Target: YrhA family protein, from Serratia
Target sequence: MKNMNDIVKELQKFAELLEYPVYPGFTANLPHYDFGRKIGSQQHDFWVQYGQFIRLMDGFQIDGIRIYGLENHGKSKYNRLIEYNGELTLISQKAPNTYVESYDHLIVIGNNGTDTFVYDVRTQKWDMRDRIAIDESYESHDTFESFLSSVVKTMQENNA
Starting binder sequence, a 63-residue minibinder: MDIERIKEIFSELDPEEREIARSIVYIAYGDEYDADDLDELPPEILERLADYAEEVEAKIRAR

The predicted pose of the binder on its target:
């Protein structure tokens, strides 16, 4: 998988094969959103890379794998990037005893049921982390393209 | 805190507190589980809800 267009094409193929919806690209201006916590000013790299994907496909939910989008496609509000991370920030403020501080530097971008997918503003890496032990990363990618390529590879192997 | 005590405290949550409890479950498991069905939740989520129940217990007793 070599570029974002190839990745999206493969995701569309799996969505059709497995009877999941294909979402159109997000065409409005990308939001200027304050995630709060300790995300800081290092959001630019996130939006450049996530934005490249979202312009082609506004998130997806295929074969138990979720990448959050920006629009509500008739799904739960919690499958949207801003709403999910907003609830996480709310928990950090209103229920701090239940909040895990490791989330302070993480933009959560999706999951696959057992793993949480994140962008870490400290390392500028795209990680697959354990859903329960969020500090434990078992895949770490320098770019979102590389991260999504790994997701597609997993889908290919599971449906071979 | 055992699950029966969590249920007792959660019966007294105000709407904001109930939304927070739902968010705690959602953050961990998305829409797979319902915070209103405590008997079906995995133990690790119940532990987080127990922490929240402890946090709000004094506020509930005061009202």
């Amino acid at each position: 998988m070599k570029n974002m267009n190839d990745i999206v094409k493969e995701l569309q193929k799996f969505a059709e094969l497995l009877e999941y919806p294909v979402y159109p690209g997000f065409t409005a201006n990308l939001p200027h959103y304050d995630f709060g916590r300790k995300i800081g000013s290092q959001q630019h790299d996130f939006w450049v890379q996530y934005g490249q994907f979202i312009r082609l496909m506004d998130g997806f939910q295929i074969d138990g794998i979720r990448i959050y989008g920006l629009e509500n496609h008739g799904k739960s509000k919690y499958n949207r990037l801003i709403e999910y991370n907003g609830e996480l920030t709310l928990i950090s403020q209103k229920a701090p005893n239940t909040y895990v501080e490791s989330y302070d530097h993480l933009i959560v971008i999706g999951n696959n049921g057992t793993d949480t997918f994140v962008y870490d503003v400290r390392t500028q890496k795209w990680d697959m982390r354990d859903r329960i032990a969020i500090d434990e990363s078992y895949e770490s990618h320098d770019t979102f393209e590389s991260f999504l390529s790994s997701v597609v590879k997993t889908m290919q192997e599971n449906n071979a | 805190m055992d699950i029966e005590r969590i249920k007792e405290i959660f019966s007294e949550l105000d709407p904001e507190e109930r939304e927070i409890a739902r968010s705690i479950v959602y953050i961990a498991y998305g829409d797979e589980y319902d915070a209103d069905d405590l008997d079906e939740l995995p133990p690790e989520i119940l532990e987080r809800l127990a922490d929240y129940a402890e946090e709000v217990e004094a506020k509930i007793r005061a009202r």

Every structure and every binding effect described here was computed; none was measured.

## Design 1: isoleucine 20 to serine and glutamate 55 to tyrosine

This design carried two mutations in the binder, isoleucine 20 to serine in helix 2 and glutamate 55 to tyrosine in helix 3. Together they were predicted to diminish binding, so the starting design remained the baseline. Ile20 had rested against the target's Lys94, while Glu55 had lain along Ala95, Pro96 and Asn97. Neither new side chain could be placed reliably, so the contacts do not explain the drop. The pair also leaves open which mutation mattered more.

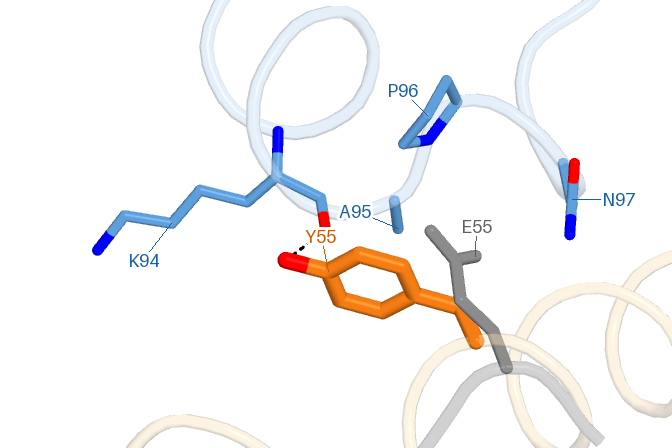
Glutamate 55 to tyrosine on the binder, with the old side chain in gray, the new one in orange, and the target's Lys94, Ala95, Pro96 and Asn97 in blue. In every panel, a dashed line is a polar contact in that particular model; the description keeps to bonds found in a majority of the models.

## Design 2: tyrosine 26 to lysine

The mutation tyrosine 26 to lysine, in helix 2, left predicted affinity about where it was, and the baseline was kept. Tyr26 had packed against the target's Tyr78 and Tyr84, and its side chain had hydrogen-bonded to the backbone of Tyr78 and Asn79. Lys26 kept only the packing on Tyr78. Since so much contact vanished at so little predicted cost, Tyr26 was probably contributing less than its list of contacts suggests.

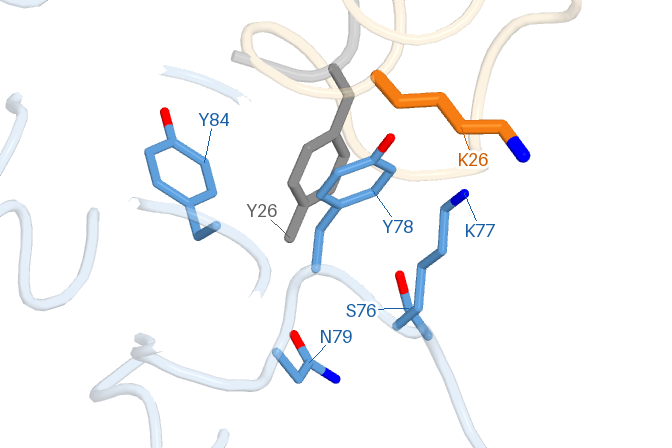
Tyrosine 26 to lysine on the binder, shown with the target's Ser76, Lys77, Tyr78, Asn79 and Tyr84.

## Design 3: isoleucine 20 to phenylalanine and serine 23 to lysine

Two helix 2 mutations, isoleucine 20 to phenylalanine and serine 23 to lysine, were tried together. The calculation disfavored the pair, and the baseline did not change. Before, Ile20 had covered the target's Lys94, and Ser23 had hydrogen-bonded to Glu87 while packing on Glu87 and Ile91. The positions of both replacements were too uncertain to interpret. Both are larger than the residues they replaced, so crowding is one possible reason, but the two effects cannot be separated here.

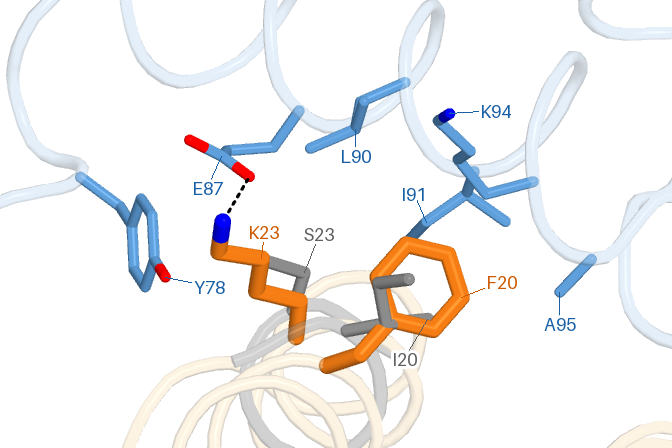
Serine 23 to lysine and isoleucine 20 to phenylalanine on the binder, with the target's Tyr78, Glu87, Leu90, Ile91, Lys94 and Ala95.

## Design 4: tyrosine 29 to leucine and glutamate 44 to valine

Here tyrosine 29 in helix 2 became leucine, and glutamate 44 in helix 3 became valine. No real change in affinity was expected from the combination, and it was not carried forward. Both original residues had sat at the margin, with only slight contact to the target. In the new model, the backbone of Leu29 hydrogen-bonded to Arg131 and Val44 packed on Ile132, a sensible pairing of two greasy side chains. The binder's Arg48 also gained a hydrogen bond to the backbone of Ile132, but Tyr26 lost its bond to the backbone of Asn79. These gains and losses may have roughly offset each other.

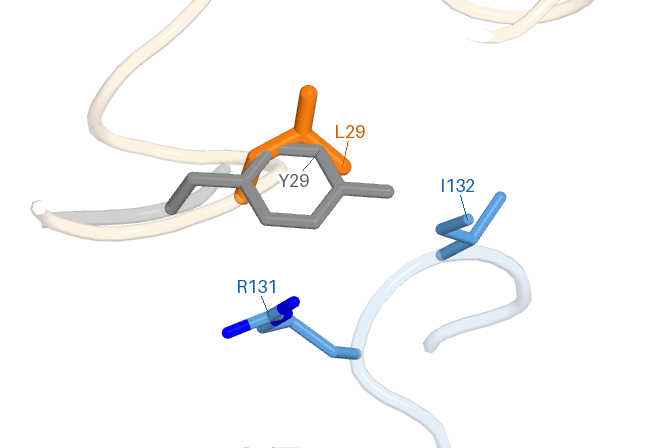
Tyrosine 29 to leucine on the binder, beside the target's Arg131 and Ile132.

## Design 5: tyrosine 26 to histidine

Tyrosine 26 to histidine, again in helix 2, was predicted to bind about as well as the baseline, which stayed in place. His26 still packed on the target's Tyr78 and Tyr84. It gave up the hydrogen bonds to the backbone of Tyr78 and Asn79 but formed one with Glu87. Histidine is aromatic and polar, as tyrosine is in part, which may be why the exchange came out even. Lysine had also been tolerated here, so the position seemed permissive.

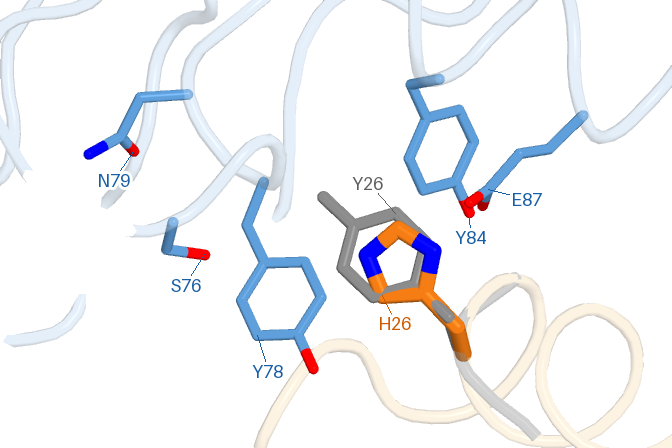
Tyrosine 26 to histidine on the binder, with the target's Ser76, Tyr78, Asn79, Tyr84 and Glu87.

## Design 6: glutamate 19 to aspartate

Shortening glutamate 19 to aspartate, in helix 2, made no appreciable difference to the modelled interface, and the baseline stood. Glu19 had formed a salt bridge with the target's Lys77, but it had also sat near Glu87, which carries the same negative charge. Asp19 held no lasting contact with the target. Losing an attraction and a repulsion together may explain the flat result.

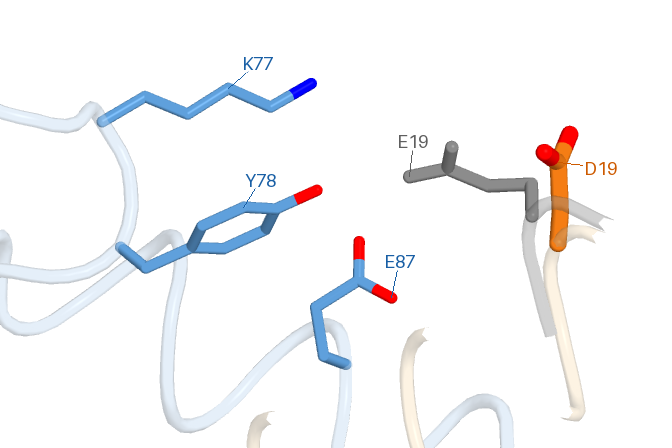
Glutamate 19 to aspartate on the binder, near the target's Lys77, Tyr78 and Glu87.

## Design 7: tyrosine 26 to histidine and isoleucine 27 to valine

This design paired tyrosine 26 to histidine with a second helix 2 mutation, isoleucine 27 to valine. The pair was predicted to boost binding and became the new baseline. His26 now packed only on the target's Tyr78. Val27 kept its backbone hydrogen bond to Tyr84 and its packing on Leu88 and Ile91; it touched Glu87 but no longer packed on Tyr84. Histidine 26 alone had changed little, so the gain points to Val27, at least when His26 is beside it. The smaller side chain may simply have fitted better.

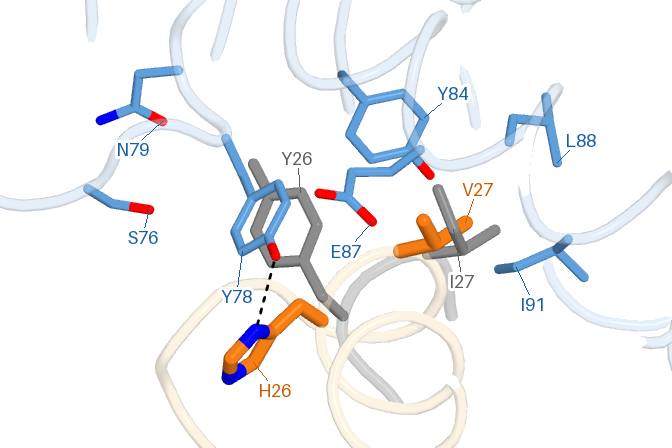
Isoleucine 27 to valine and tyrosine 26 to histidine on the binder, with the target's Ser76, Tyr78, Asn79, Tyr84, Glu87, Leu88 and Ile91.

## Design 8: serine 23 to tryptophan and aspartate 31 to glutamine

Serine 23 in helix 2 was changed to tryptophan, and aspartate 31, in the loop that follows, to glutamine. Predicted affinity fell sharply, and the baseline was retained. Ser23 had been hydrogen-bonded to the target's Glu87 and packed on Glu87 and Ile91, while Asp31 had rested on Ser76. The model gave no dependable position for either replacement. Tryptophan is far bulkier than serine and may not have fitted, though this pair alone cannot show how much each mutation cost.

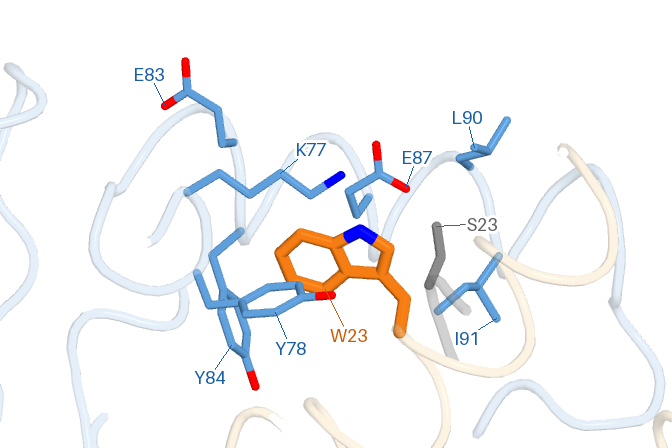
Serine 23 to tryptophan on the binder, with the target's Lys77, Tyr78, Glu83, Tyr84, Glu87, Leu90 and Ile91.

## Design 9: arginine 48 to lysine

With arginine 48 to lysine, in helix 3, the modelled interface improved, and the mutation was carried into a new baseline. Arg48 had made only light contact with the target's Thr98. The side chain of Lys48 instead hydrogen-bonded to the backbone of Thr98. Positive charge was kept, so the new hydrogen bond, rather than a change of charge, is the likelier source of the gain.

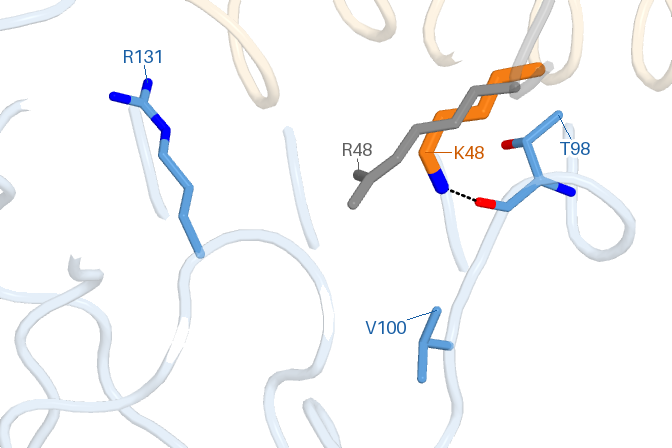
Arginine 48 to lysine on the binder, with the target's Thr98, Val100 and Arg131.

## Design 10: isoleucine 20 to leucine

Isoleucine 20 to leucine, in helix 2, was expected to reduce affinity, and the baseline was left as it was. On paper the contacts had grown: Ile20 had packed only on the target's Lys94, whereas Leu20 reached Leu90, Ile91 and Lys94. Nearby, however, the binder's Ser23 lost its packing on Ile91. The two residues are equally greasy and similar in size, so the contacts offer no clear reason for the loss.

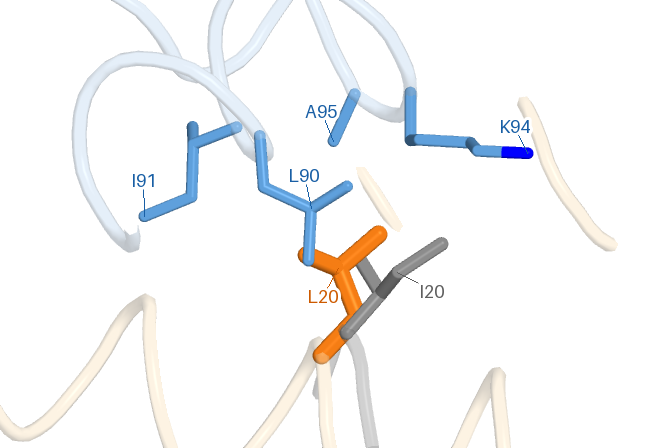
Isoleucine 20 to leucine on the binder, with the target's Leu90, Ile91, Lys94 and Ala95.

## Design 11: alanine 28 to tyrosine and tyrosine 29 to glutamate

Two neighbors in helix 2 changed at once: alanine 28 to tyrosine and tyrosine 29 to glutamate. The calculation favored the pair, which became the baseline. Ala28 had only brushed the target's Arg131. The side chain of Tyr28 hydrogen-bonded to the backbone of Thr98, and its own backbone bonded to Arg131. Position 29 touched Arg131 only lightly before and after, while Val27 lost its packing on Tyr84. The larger, partly polar Tyr28 is a plausible source of the gain, but this design does not isolate it.

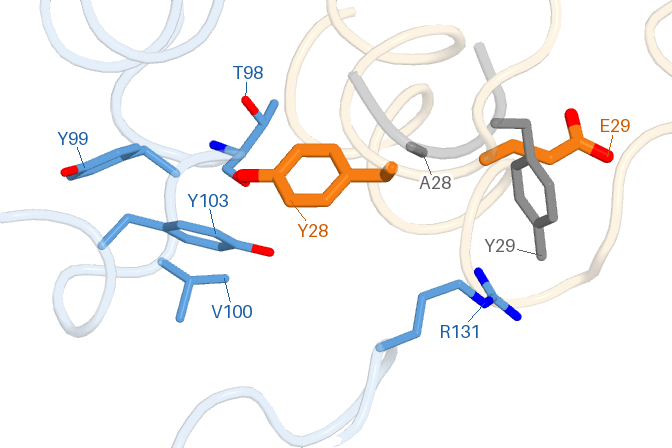
Alanine 28 to tyrosine and tyrosine 29 to glutamate on the binder, with the target's Thr98, Tyr99, Val100, Tyr103 and Arg131.

## Design 12: glutamate 29 to tyrosine

Glutamate 29 to tyrosine restored the starting residue at this helix 2 position while keeping Tyr28. Predicted affinity rose again, and this became the baseline. Residue 29 itself still had only slight contact with the target's Arg131. The changes lay next door: Val27 regained its packing on Tyr84, and Tyr28 both packed on Val100 and hydrogen-bonded to its backbone. Asp51 lost its packing on Asn97. The benefit therefore seems indirect. Taken with the previous step, the net change was alanine 28 to tyrosine alone, which strengthens the case for Tyr28.

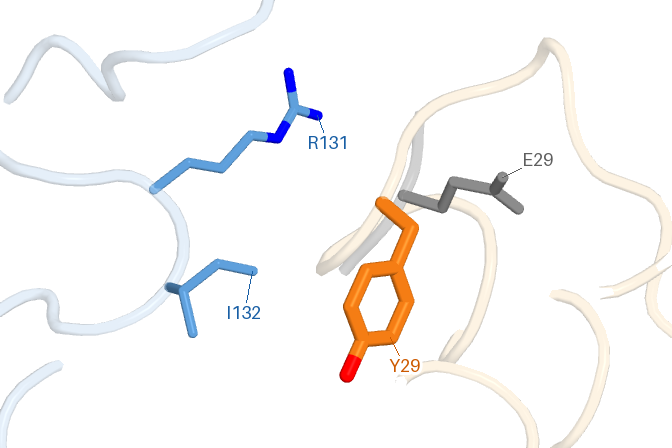
Glutamate 29 to tyrosine on the binder, beside the target's Arg131 and Ile132.

## Design 13: valine 27 to isoleucine and tyrosine 28 to alanine

This design returned two helix 2 positions to their starting residues, with valine 27 to isoleucine and tyrosine 28 to alanine. It was predicted to diminish binding severely, and the baseline held. Ile27 kept most of its contacts, losing only the packing on the target's Leu88. Ala28 lost far more: the packing on Ile91, Val100 and Tyr103, and the side-chain hydrogen bonds to the backbone of Thr98 and Val100. Its backbone bonded to Arg131 instead. Losing the large aromatic side chain probably accounts for much of the fall, although the mutations were made together.

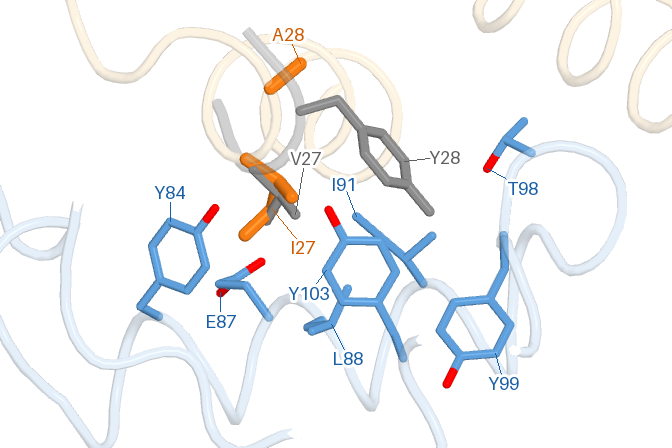
Valine 27 to isoleucine and tyrosine 28 to alanine on the binder, with the target's Tyr84, Glu87, Leu88, Ile91, Thr98, Tyr99 and Tyr103.

## Design 14: glutamate 19 to aspartate and glutamate 44 to aspartate

Glutamate 19 in helix 2 and glutamate 44 in helix 3 were both shortened to aspartate. Predicted affinity was essentially unchanged, so the baseline was not replaced. Neither glutamate had held a stable contact with the target in the baseline, and neither aspartate gained one. With charge preserved and no contact at stake, a neutral result is unsurprising.

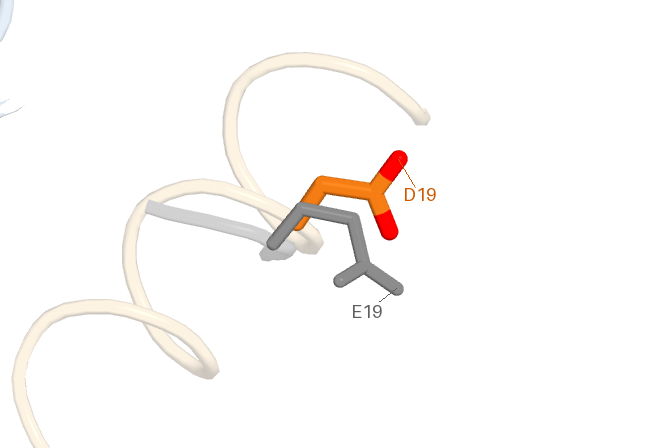
Glutamate 19 to aspartate on the binder, with no target residue close enough to be drawn.

## Design 15: isoleucine 20 to threonine

Isoleucine 20 to threonine, in helix 2, was disfavored by the calculation and was not adopted. Ile20 had packed on the target's Lys94; Thr20 made only faint contact with Lys94 and Ala95. Tyr28 also lost its packing on Val100. Threonine is smaller and more polar than isoleucine, which probably weakened the cover over the greasy part of the lysine side chain.

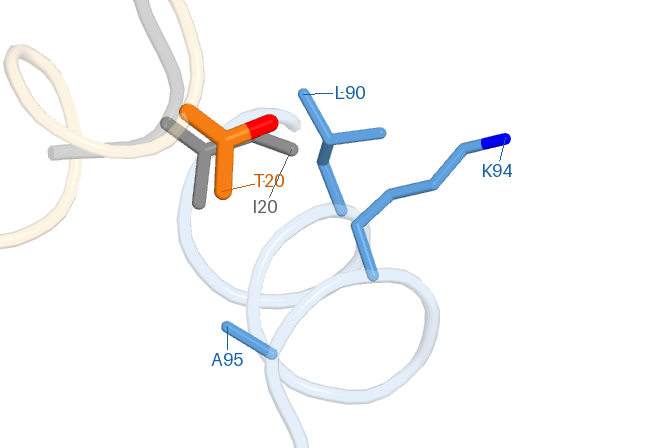
Isoleucine 20 to threonine on the binder, with the target's Leu90, Lys94 and Ala95.

## Design 16: tyrosine 28 to tryptophan and aspartate 31 to glutamine

Tyrosine 28 in helix 2 was changed to tryptophan together with aspartate 31 to glutamine in the loop. The modelled interface deteriorated, and the baseline stayed. Trp28 packed on the target's Leu88, Tyr99 and Tyr103, but the contacts with Ile91 and Val100 were gone, as were both hydrogen bonds to the backbone of Thr98 and Val100. Ile24 lost Thr98, while Asp51 regained Asn97. Residue 31 only grazed Tyr78 either way. The lost hydrogen bonds may have hurt, but the pair does not separate tryptophan's effect from glutamine's.

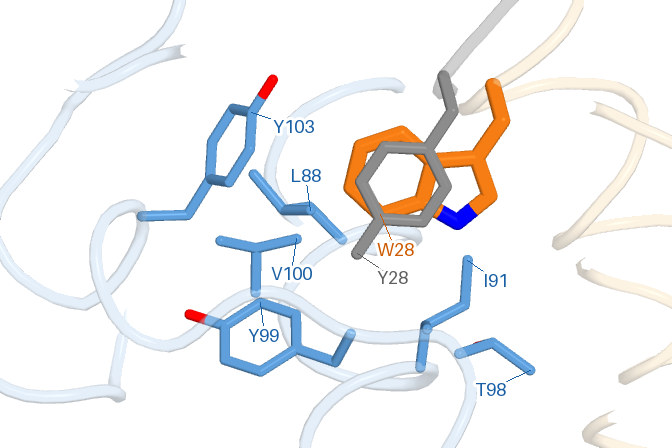
Tyrosine 28 to tryptophan on the binder, with the target's Leu88, Ile91, Thr98, Tyr99, Val100 and Tyr103.

## Design 17: aspartate 31 to glutamine

Made alone, the loop mutation aspartate 31 to glutamine was still expected to reduce affinity, and the baseline was unchanged. Asp31 had barely met the target's Tyr78, whereas Gln31 formed a hydrogen bond with Ser76. An added bond does not explain a loss. The mutation also removed a negative charge, which may matter, but the contacts do not show how.

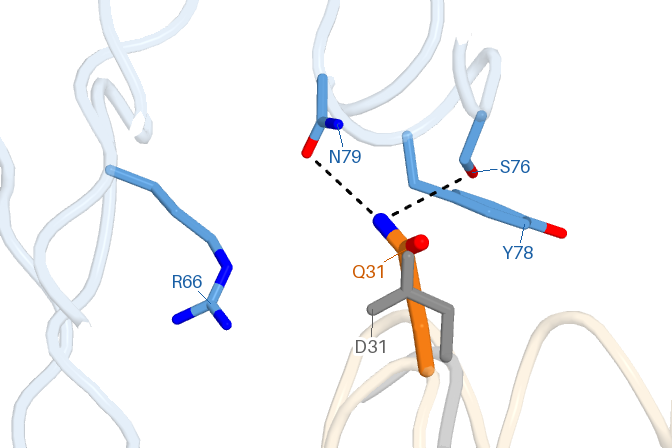
Aspartate 31 to glutamine on the binder, with the target's Arg66, Ser76, Tyr78 and Asn79.

## What this target wants from a binder

The best design was the baseline set by glutamate 29 to tyrosine. It differed from the start by His26, Val27, Tyr28 and Lys48, and was predicted to bind far better.
Final binder sequence: MDIERIKEIFSELDPEEREIARSIVHVYYGDEYDADDLDELPPEILEKLADYAEEVEAKIRAR

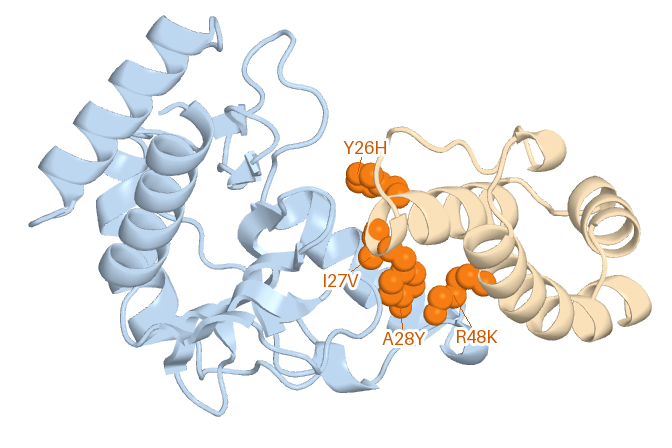
The whole final complex, with the target in pale blue, the binder in pale orange, and the side chains that differ from the start as orange spheres.

The predictions favor a helix 2 that lies against the target's Tyr84, Glu87, Leu88 and Ile91 and reaches Thr98 and Val100. At position 28 they favor tyrosine, which combines aromatic packing with hydrogen bonds to the target's backbone. Alanine there looked much poorer, and tryptophan remains unresolved because it was tested only alongside glutamine 31. Position 27 suits a compact greasy residue, with valine apparently better than isoleucine.

Position 20 is best left as isoleucine: leucine and threonine each lowered predicted affinity alone, and serine and phenylalanine appeared only in losing pairs. Position 23 probably needs something small like serine, since the pairs containing lysine or tryptophan both fared worse. In helix 3, lysine 48 is preferred to arginine, and glutamate 55 is worth keeping, though its one replacement was tested only in a pair.

Aspartate 31 should also stay, even though its contacts do not say why. Positions 19 and 26 look tolerant, and so, from paired tests only, does 44. Position 29 favors tyrosine over glutamate beside Tyr28. Above all, the predictions warn against judging a mutation by its number of contacts: leucine 20 and glutamine 31 both gained some and still lost predicted affinity.